# Shaping an antibody against a DUF5666 domain-containing protein

The target is a DUF5666 domain-containing protein, or one domain of it: MNLSRRILPVMLLLPAAAMAQQPARRGPNGGPVVTADGHPIELVLSGTTLTLFVSEENGRPMSSARANGRVTVQAAGQTATVTLAPAEPNRLVGTLAAPLAPGARVVFTGTLSDGHRVTARYVVE

The starting Fv, with heavy (HC) and light (LC) chains each numbered sequentially: VH: DVQLQESGPGLVKPSQSLSLTCTVTGYSITSAYALNWIRQFPGNKLEWMGYIANSGNTYYNPSLKSRISITRDTSKNQFFLQLNSVTTEDTATYYCAINNWDTDYWGQGTLVTVSA VL: DIVLTQSPTIMSVSPGEKVTLTCSASSSISSINLYWYQQKPGSSPKVWIYSTSNLASGVPARFSGSGSGTSYSLTISSMEAEDAASYFCLQSKGNPETFGGGTKLELK

Modelled complex:
């Protein structure tokens, strides 16, 4: 057995964006919050409606007027992409084909109103 | 219960540095979005001085120029204000505050008098 | 800096009367960025209304907020003794964030 061929234990030095996740925190709308490039972003699922609430780095609501993006959802081995539309004052909203079950993965990629491109990853609870 | 308590000297001489500590109990400062310092002058005018974000980045009121420094010690659950080269115009009640969405937590304030 | 102007500096109001406090900005701000704080003597300020019209937790329903652009207001539908306090607006659009000069609301 050749020990020199062992895969090193993965000490994932995740990109700064991935390490910005704050899994124990919930937002004022009851959903999980992920901090992406310093911006807290709360995911709320209600039936087939997916809502992201965007915030400034200091936690104050951030205008979504010039924001855009999409989510990629992965559930039960299937993947779908949903384009998000801005909704006042600080939301990005999309419609899913079906409600998401616990364990589904949601990945937001988009541009916030300040021009920052961000990625936020969630696991539905 | 969340409590913030400002501490430091109540009297500072002109040209010296003002140093304050905010001690936080009942809330982990690593959960905060922003750890702020605000001051209130005689006559009740409020001034936002700056904050240190969850990331460790600092944001300061340009009127304080490079005189201000805000730092934190997450192991002690404390954050700090240093204001250099003070004058009598820096006499104020100093508050520490934490932003958490639609809720703020504020200390009771500490009066700092700058006088010869 | 965005300057917020509150007038009058002091307002005396009888119990049960409607109160309107105003906040004017030197340049246009988004309604998402306008806040109101209440401060009683000997206490720190408390956020009272956030993003123009949203009541902070525990704020009585007699309070409301409105406005857009450069003109914002806080309204109390019927003055209560416990509402006597100083009220400050704050804007969070610019750097720095700035407070208005405040209006001291007194019970007549």
């Amino acid at each position: 057995m050749n020990l020199s061929r062992r895969i090193l234990p993965v000490m994932l030095l995740l990109p700064a964006a991935a390490m910005a996740q704050q899994p124990a925190r919930r937002g004022p709308n009851g959903g999980p919050v992920v901090t992406a490039d310093g911006h807290p972003i709360e995911l709320v699922l209600s039936g087939t409606t997916l809502t992201l609430f965007v915030s400034e780095e200091n936690g104050r609501p951030m205008s979504s007027a010039r924001a855009n993006g999409r989510v990629t959802v992965q559930a039960a081995g299937q993947t779908a992409t949903v384009t998000l539309a801005p909704a006042e004052p600080n939301r990005l909203v999309g419609t899913l084909a079906a409600p998401l079950a616990p364990g589904a993965r949601v990945v937001f990629t988009g541009t916030l109103s300040d021009g920052h491109r961000v990625t936020a990853r969630y696991v539905v609870e | 219960d969340v409590q913030l308590q400002e501490s430091g000297p109540g009297l500072v001489k002109p040209s010296q540095s003002l140093s304050l500590t905010c001690t936080v109990t009942g809330y982990s400062i690593t959960s905060a979005y922003a750890l702020n310092w605000i001051r209130q002058f005689p006559g009740n005018k409020l001034e936002w001085m700056g904050y240190i974000a969850n990331s460790g980045n600092t944001y300061y009121n340009p009127s304080l120029k490079s005189r201000i420094s805000i730092t934190r010690d997450t192991s002690k659950n404390q954050f700090f204000l240093q204001l250099n080269s003070v004058t009598t115009e820096d006499t104020a009640t100093y508050y520490c505050a934490i932003n958490n969405w639609d809720t703020d937590y504020w200390g009771q304030g500490t009066l700092v008098t700058v006088s010869a | 800096d965005i300057v917020l102007t509150q007038s009058p500096t002091i307002m005396s109001v009888s119990p049960g009367e409607k109160v309107t406090l105003t906040c004017s900005a030197s340049s246009s701000i988004s309604s998402i960025n306008l806040y109101w704080y209440q401060q009683k003597p000997g206490s720190s300020p408390k956020v009272w209304i956030y993003s123009t019209s949203n009541l902070a937790s525990g704020v009585p329903a007699r309070f409301s907020g409105s406005g857009s652009g450069t003109s914002y207001s806080l309204t109390i539908s019927s003055m209560e003794a416990e509402d006597a306090a100083s009220y400050f607006c704050l804007q969070s659009k610019g750097n720095p964030e700035t407070f208005g000069g405040g209006t001291k609301l007194e019970l007549k």

All structures here are computer predictions, and every outcome is calculated from the modelled interface rather than measured.

## HC CDR2 and the light chain loops

HC S55 hydrogen-bonds to target E57, while LC E97 hydrogen-bonds to target N58 and forms a salt bridge with target R60. What do HC S55Y and LC E97D do? Predicted binding is far weaker, so the start remains the working design. No reliable complex emerges, and we can only suspect that tyrosine is too bulky or aspartate too short.

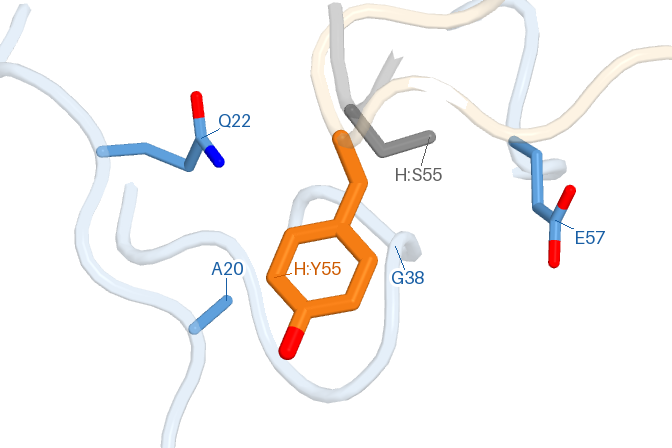
HC S55Y, with the old side chain gray, the new one orange, and target A20, Q22, G38 and E57 blue. In every panel, a dashed line is a polar contact in that particular model; the description keeps to bonds found in a majority of the models.

What about HC S55N with LC N33F, where the light chain asparagine only grazes target P61? Predicted binding is essentially unchanged, and neither substitution is kept. HC N55 preserves the bond to target E57, and LC F33 rests against target P61 and P89. The added contact brings no evident benefit.

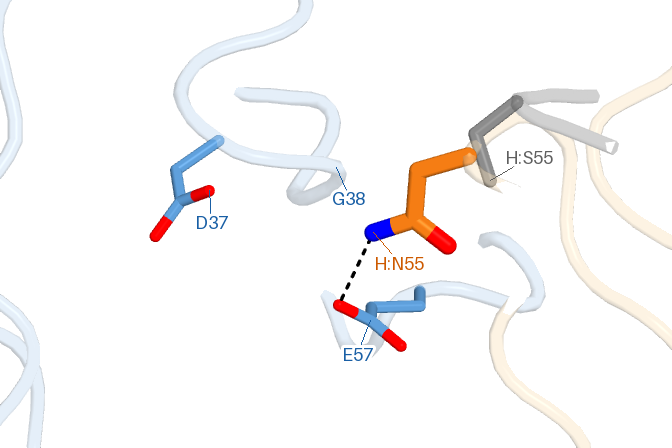
HC S55N beside target D37, G38 and E57.

HC Y51 lies against target N58, and HC N54 hydrogen-bonds to target Q22. How do HC Y51M and HC N54R fare? The pair is computed to be unfavorable and is dropped. Methionine still meets target N58 and arginine bonds to target T35, but LC S92 leaves target R60. The new contacts may be poor replacements for the old.

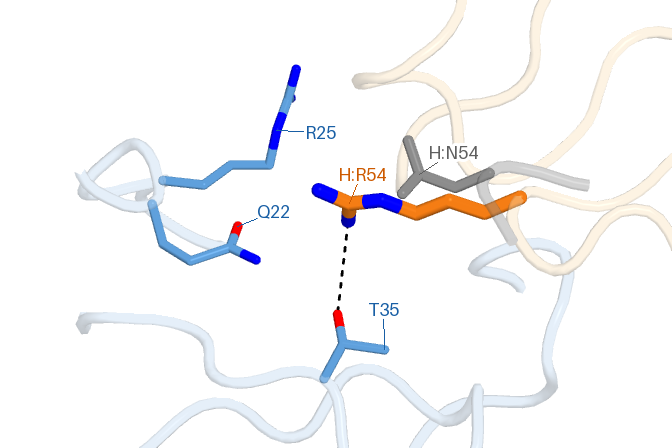
HC N54R with target Q22, R25 and T35.

LC I32 covers target P61, M62, P89 and N90, while LC N33 hardly reaches the target. What follows from LC I32T and LC N33Y? Predicted binding is stronger, and this becomes the working design. Threonine retains both prolines, tyrosine brushes target P61, M62 and S63, and framework residue LC Y37 gains a hydrogen bond to target R60. The benefit may come indirectly, through a shift in fit.

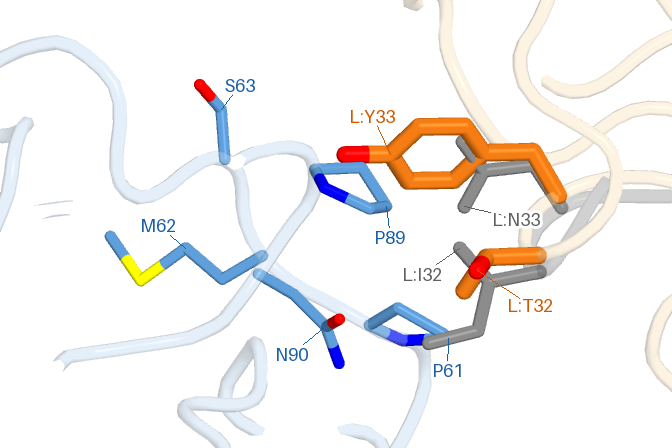
LC I32T and LC N33Y near target P61, M62, S63, P89 and N90, with the old binder superimposed.

Target E57 has a hydrogen bond from HC S55 and a light touch from HC N57. What if HC S55R and HC N57E put charges there? Predicted binding stays about level, and the working design stands. Arginine merely skims target G38, and glutamate finds no lasting partner, suggesting that the serine's bond is dispensable.

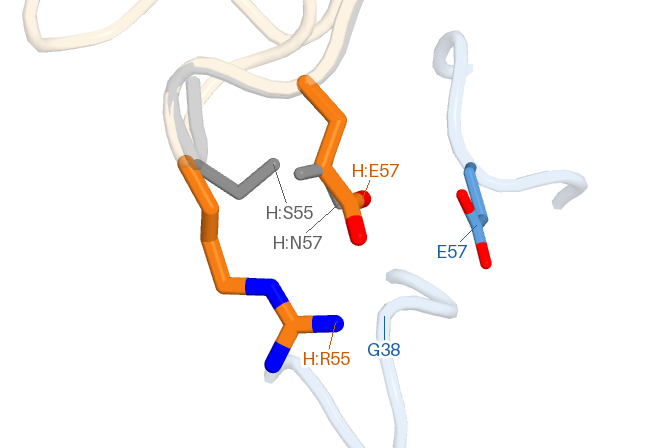
HC S55R and HC N57E near target G38 and E57, with the old binder superimposed.

## Around target R60 and R25

LC Y35 leans on target R60, whereas LC S30 has no consistent contact. How does trimming both, with LC S30A and LC Y35A, turn out? The score hardly distinguishes the designs, so this step is set aside. LC A30 grazes target S63 and LC A35 loses touch with the target, so the ring apparently contributes little.

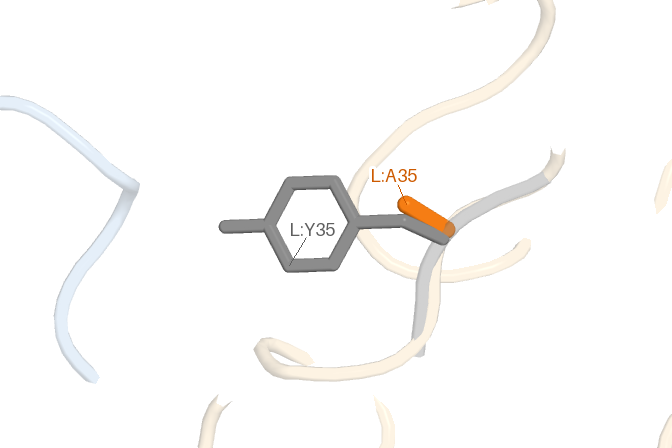
LC Y35A, with the old binder superimposed and no target residue close enough to draw.

Suppose that tyrosine changes through LC Y35M instead, alongside HC S31N at a serine currently lacking a stable contact? Predicted binding is improved, and both carry forward. HC N31 makes a backbone hydrogen bond to target R25, and LC M35 lies along target R60, although LC E97 loses its salt bridge. Flexible methionine may suit arginine's hydrocarbon stem, but either substitution could explain the gain.

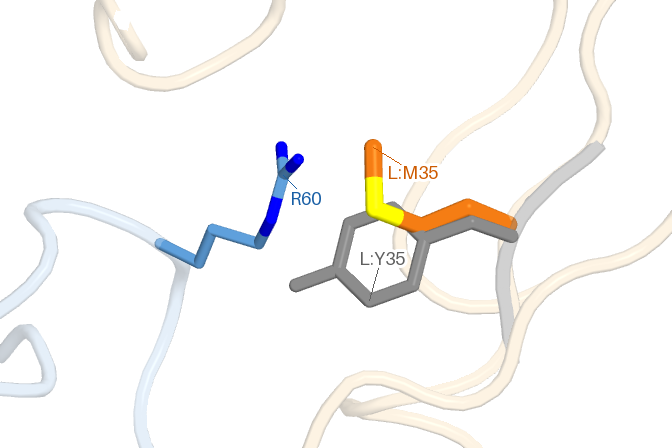
LC Y35M beside target R60, with the old binder superimposed.

LC Y33 now nestles against target E56, M62 and S63, hydrogen-bonding to that glutamate and the serine's backbone. What comes of LC Y33H with the reversal LC M35Y? The result is far inferior by the score and is discarded. Histidine only brushes target E56 and P61, while LC Y35 contacts target R60 and the LC E97 salt bridge returns. Losing the LC Y33 network probably outweighs that recovery.

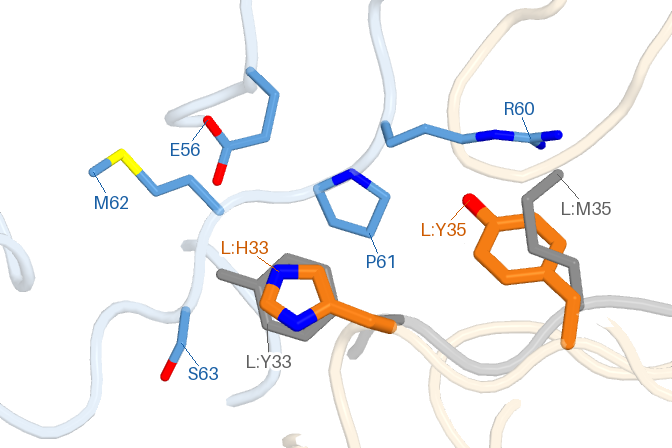
LC Y33H and LC M35Y with target E56, R60, P61, M62 and S63.

HC Y59 both rests on and hydrogen-bonds to target E57, and HC N100 just reaches target R25. Where do HC Y59N and HC N100E lead? Predicted binding is about the same, and neither is adopted. HC N59 loses contact, while HC E100 forms a salt bridge with target R25. That bridge may compensate, as may new bonds from HC Y51 and HC N57 to target E57.

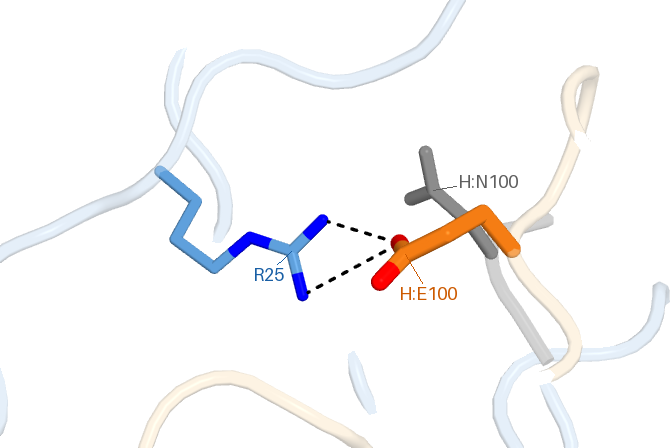
HC N100E beside target R25.

## Around target P89 and E57

LC T32 fits against target P61, M62, S63 and P89, hydrogen-bonding to the last one's backbone, and LC S92 skims target R60. What happens with LC T32Y and LC S92K? Predicted binding is sharply reduced, and the pair is rejected. There is no dependable structure to inspect, but tyrosine might crowd a snug site, or lysine might repel target R60.

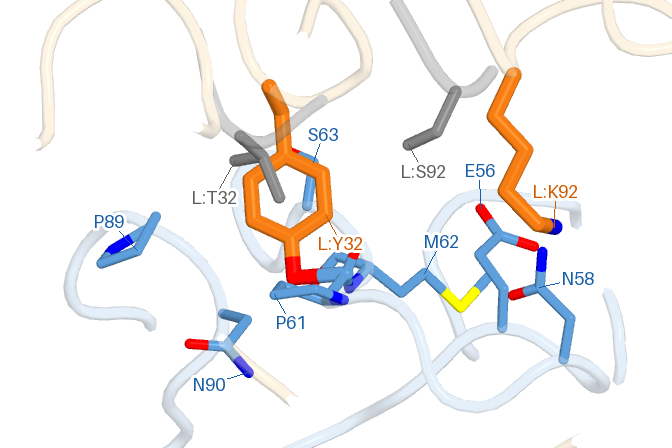
LC T32Y and LC S92K with target E56, N58, P61, M62, S63, P89 and N90.

HC Y59F removes the hydroxyl from the tyrosine bonded to target E57, and LC S30D charges a residue grazing target S63. What is their joint effect? It is computed to be unfavorable, so the working design stays. Phenylalanine loses steady contact, aspartate still grazes target S63, and LC T32 lets go of target P89. Either loss could account for the decline.

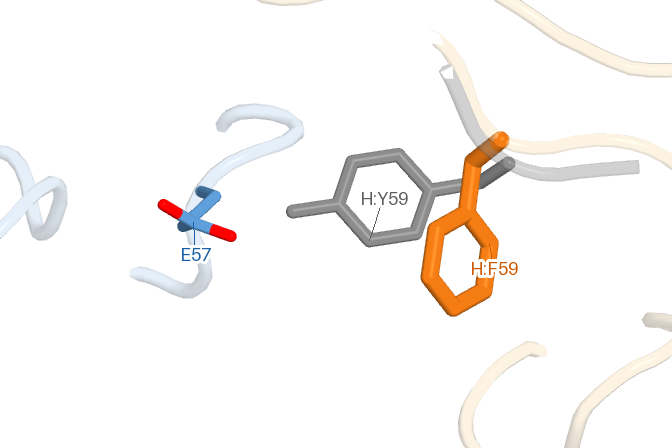
HC Y59F near target E57.

## HC CDR3

HC D102 scarcely meets target P28, while HC D104 forms a salt bridge with target R60. How does removing both charges, through HC D102Y and HC D104N, play out? Predicted binding is stronger, and both join the working design. HC Y102 presses against target P28 and P61 and hydrogen-bonds to target N29, while HC N104 only brushes target R60. Aromatic rings sit well on prolines, which plausibly more than repays the lost bridge.

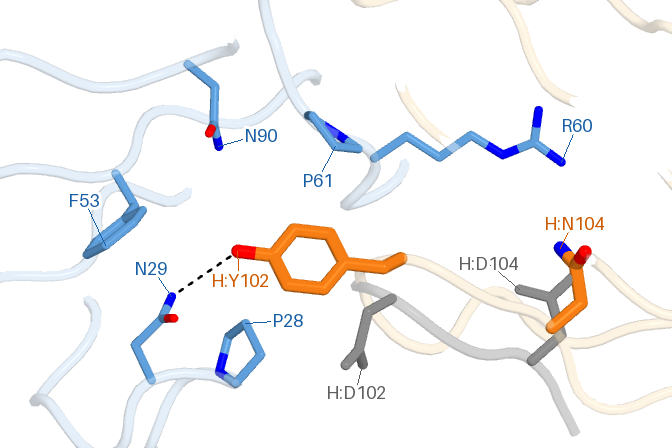
HC D102Y and HC D104N with target P28, N29, F53, R60, P61 and N90.

What if HC Y102P replaces that ring between the prolines, and HC N31S reverts the residue bonded to target R25? Predicted binding is much weaker, and neither is retained. Proline keeps only target P28, serine barely reaches target R25, and HC Y33 shifts away from target R25 and N58. Proline's constrained backbone may reshape the loop, though the reversal could also contribute.

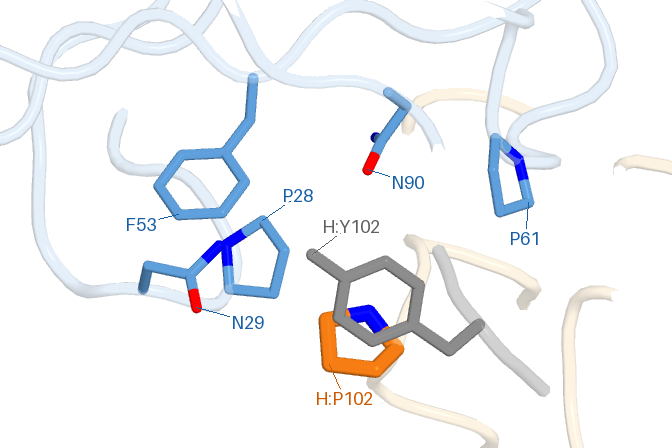
HC Y102P with target P28, N29, F53, P61 and N90.

## Along the target loop from E56 to S63

HC A53 lightly touches target E57, and LC S51 sits against target P89. How do HC A53K and LC S51V compare? They are inferior by the score and are left behind. Lysine forms a salt bridge with target E57 and valine contacts target P61 and P89, but LC T32, LC S92 and HC W101 each lose some packing. The larger side chains may unsettle the surrounding fit.

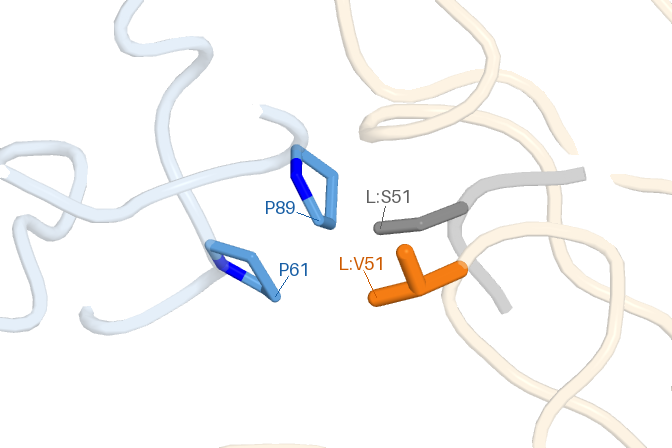
LC S51V beside target P61 and P89.

In the working design, HC Y59 holds target E57 and LC E97 again pairs with target R60. What do HC Y59N and LC E97I bring? Predicted binding is reduced, so neither is taken up. Asparagine has no stable partner, isoleucine only grazes target N58, and LC K93 loses its salt bridge with target E56. This charged loop likely misses its polar partners.

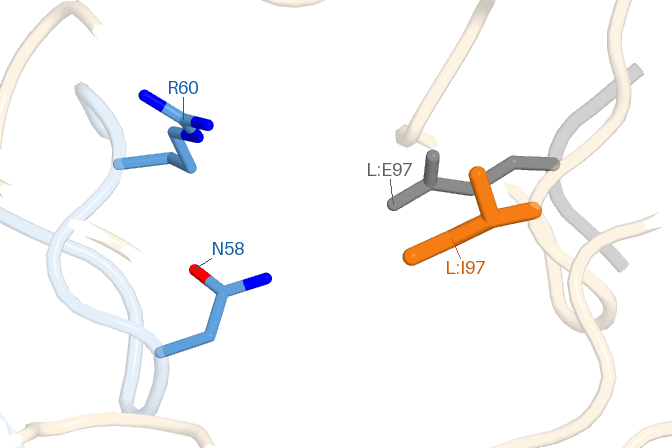
LC E97I with target N58 and R60.

HC N104 brushes target R60, and LC Y33 still engages target E56, M62 and S63. What results from HC N104L with LC Y33H? This step is computed to be unfavorable and is not kept. Leucine remains marginal, histidine retains only a hydrogen bond to target E56, and HC Y102 loses target P28 and N29. Histidine again seems a poor stand-in for tyrosine, although it is never tested alone.

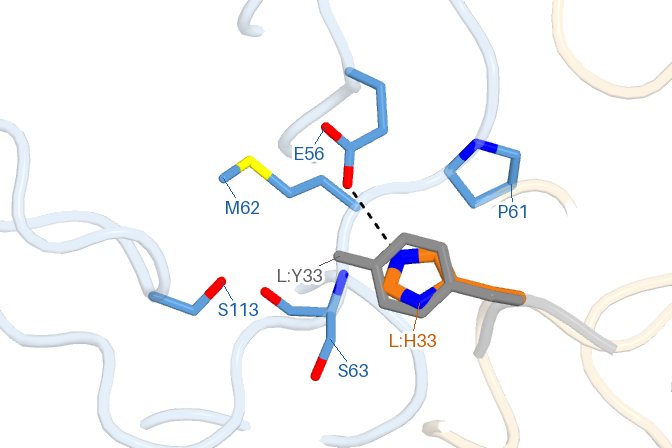
LC Y33H with target E56, P61, M62, S63 and S113.

## The whole interface

The best design carries HC S31N, HC D102Y, HC D104N, LC I32T, LC N33Y and LC Y35M. Its interface is confidently modelled, and its predicted binding is far stronger than at the start.

Its sequence is: VH: DVQLQESGPGLVKPSQSLSLTCTVTGYSITNAYALNWIRQFPGNKLEWMGYIANSGNTYYNPSLKSRISITRDTSKNQFFLQLNSVTTEDTATYYCAINNWYTNYWGQGTLVTVSA VL: DIVLTQSPTIMSVSPGEKVTLTCSASSSISSTYLMWYQQKPGSSPKVWIYSTSNLASGVPARFSGSGSGTSYSLTISSMEAEDAASYFCLQSKGNPETFGGGTKLELK

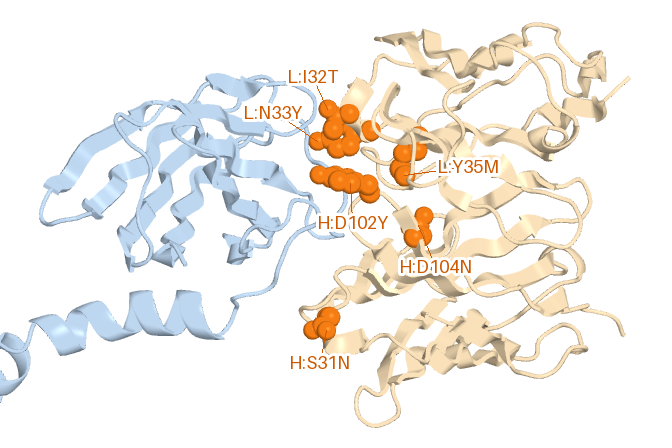
The final complex, with the target pale blue, the binder pale orange and the changed side chains as orange spheres.

What does this target want? Because substitutions come in pairs, individual preferences are inferences. The predictions favor aromatic side chains across its loops: HC Y33 at target R25, P40 and N58, HC W101 at target P28, V33 and P40, and HC Y102 between target P28 and P61. The first two are never varied, so their case rests on contacts alone. Also favored are small, polar LC T32 beside target P89, the ring and hydroxyl of LC Y33 at target E56 and S63, and flexible LC M35 along target R60, together with HC N31 at target R25.

For the target's charges, the predictions favor keeping polar partners: HC Y59 for target E57, LC K93 for target E56, and LC Y37 and LC E97 for target R60. They disfavor pairs that introduce LC H33 or HC P102, replace LC E97, or add bulk at LC T32 and LC S92 or at HC A53 and LC S51. An added salt bridge does not guarantee stronger predicted binding, and preserving the surrounding fit appears to matter more.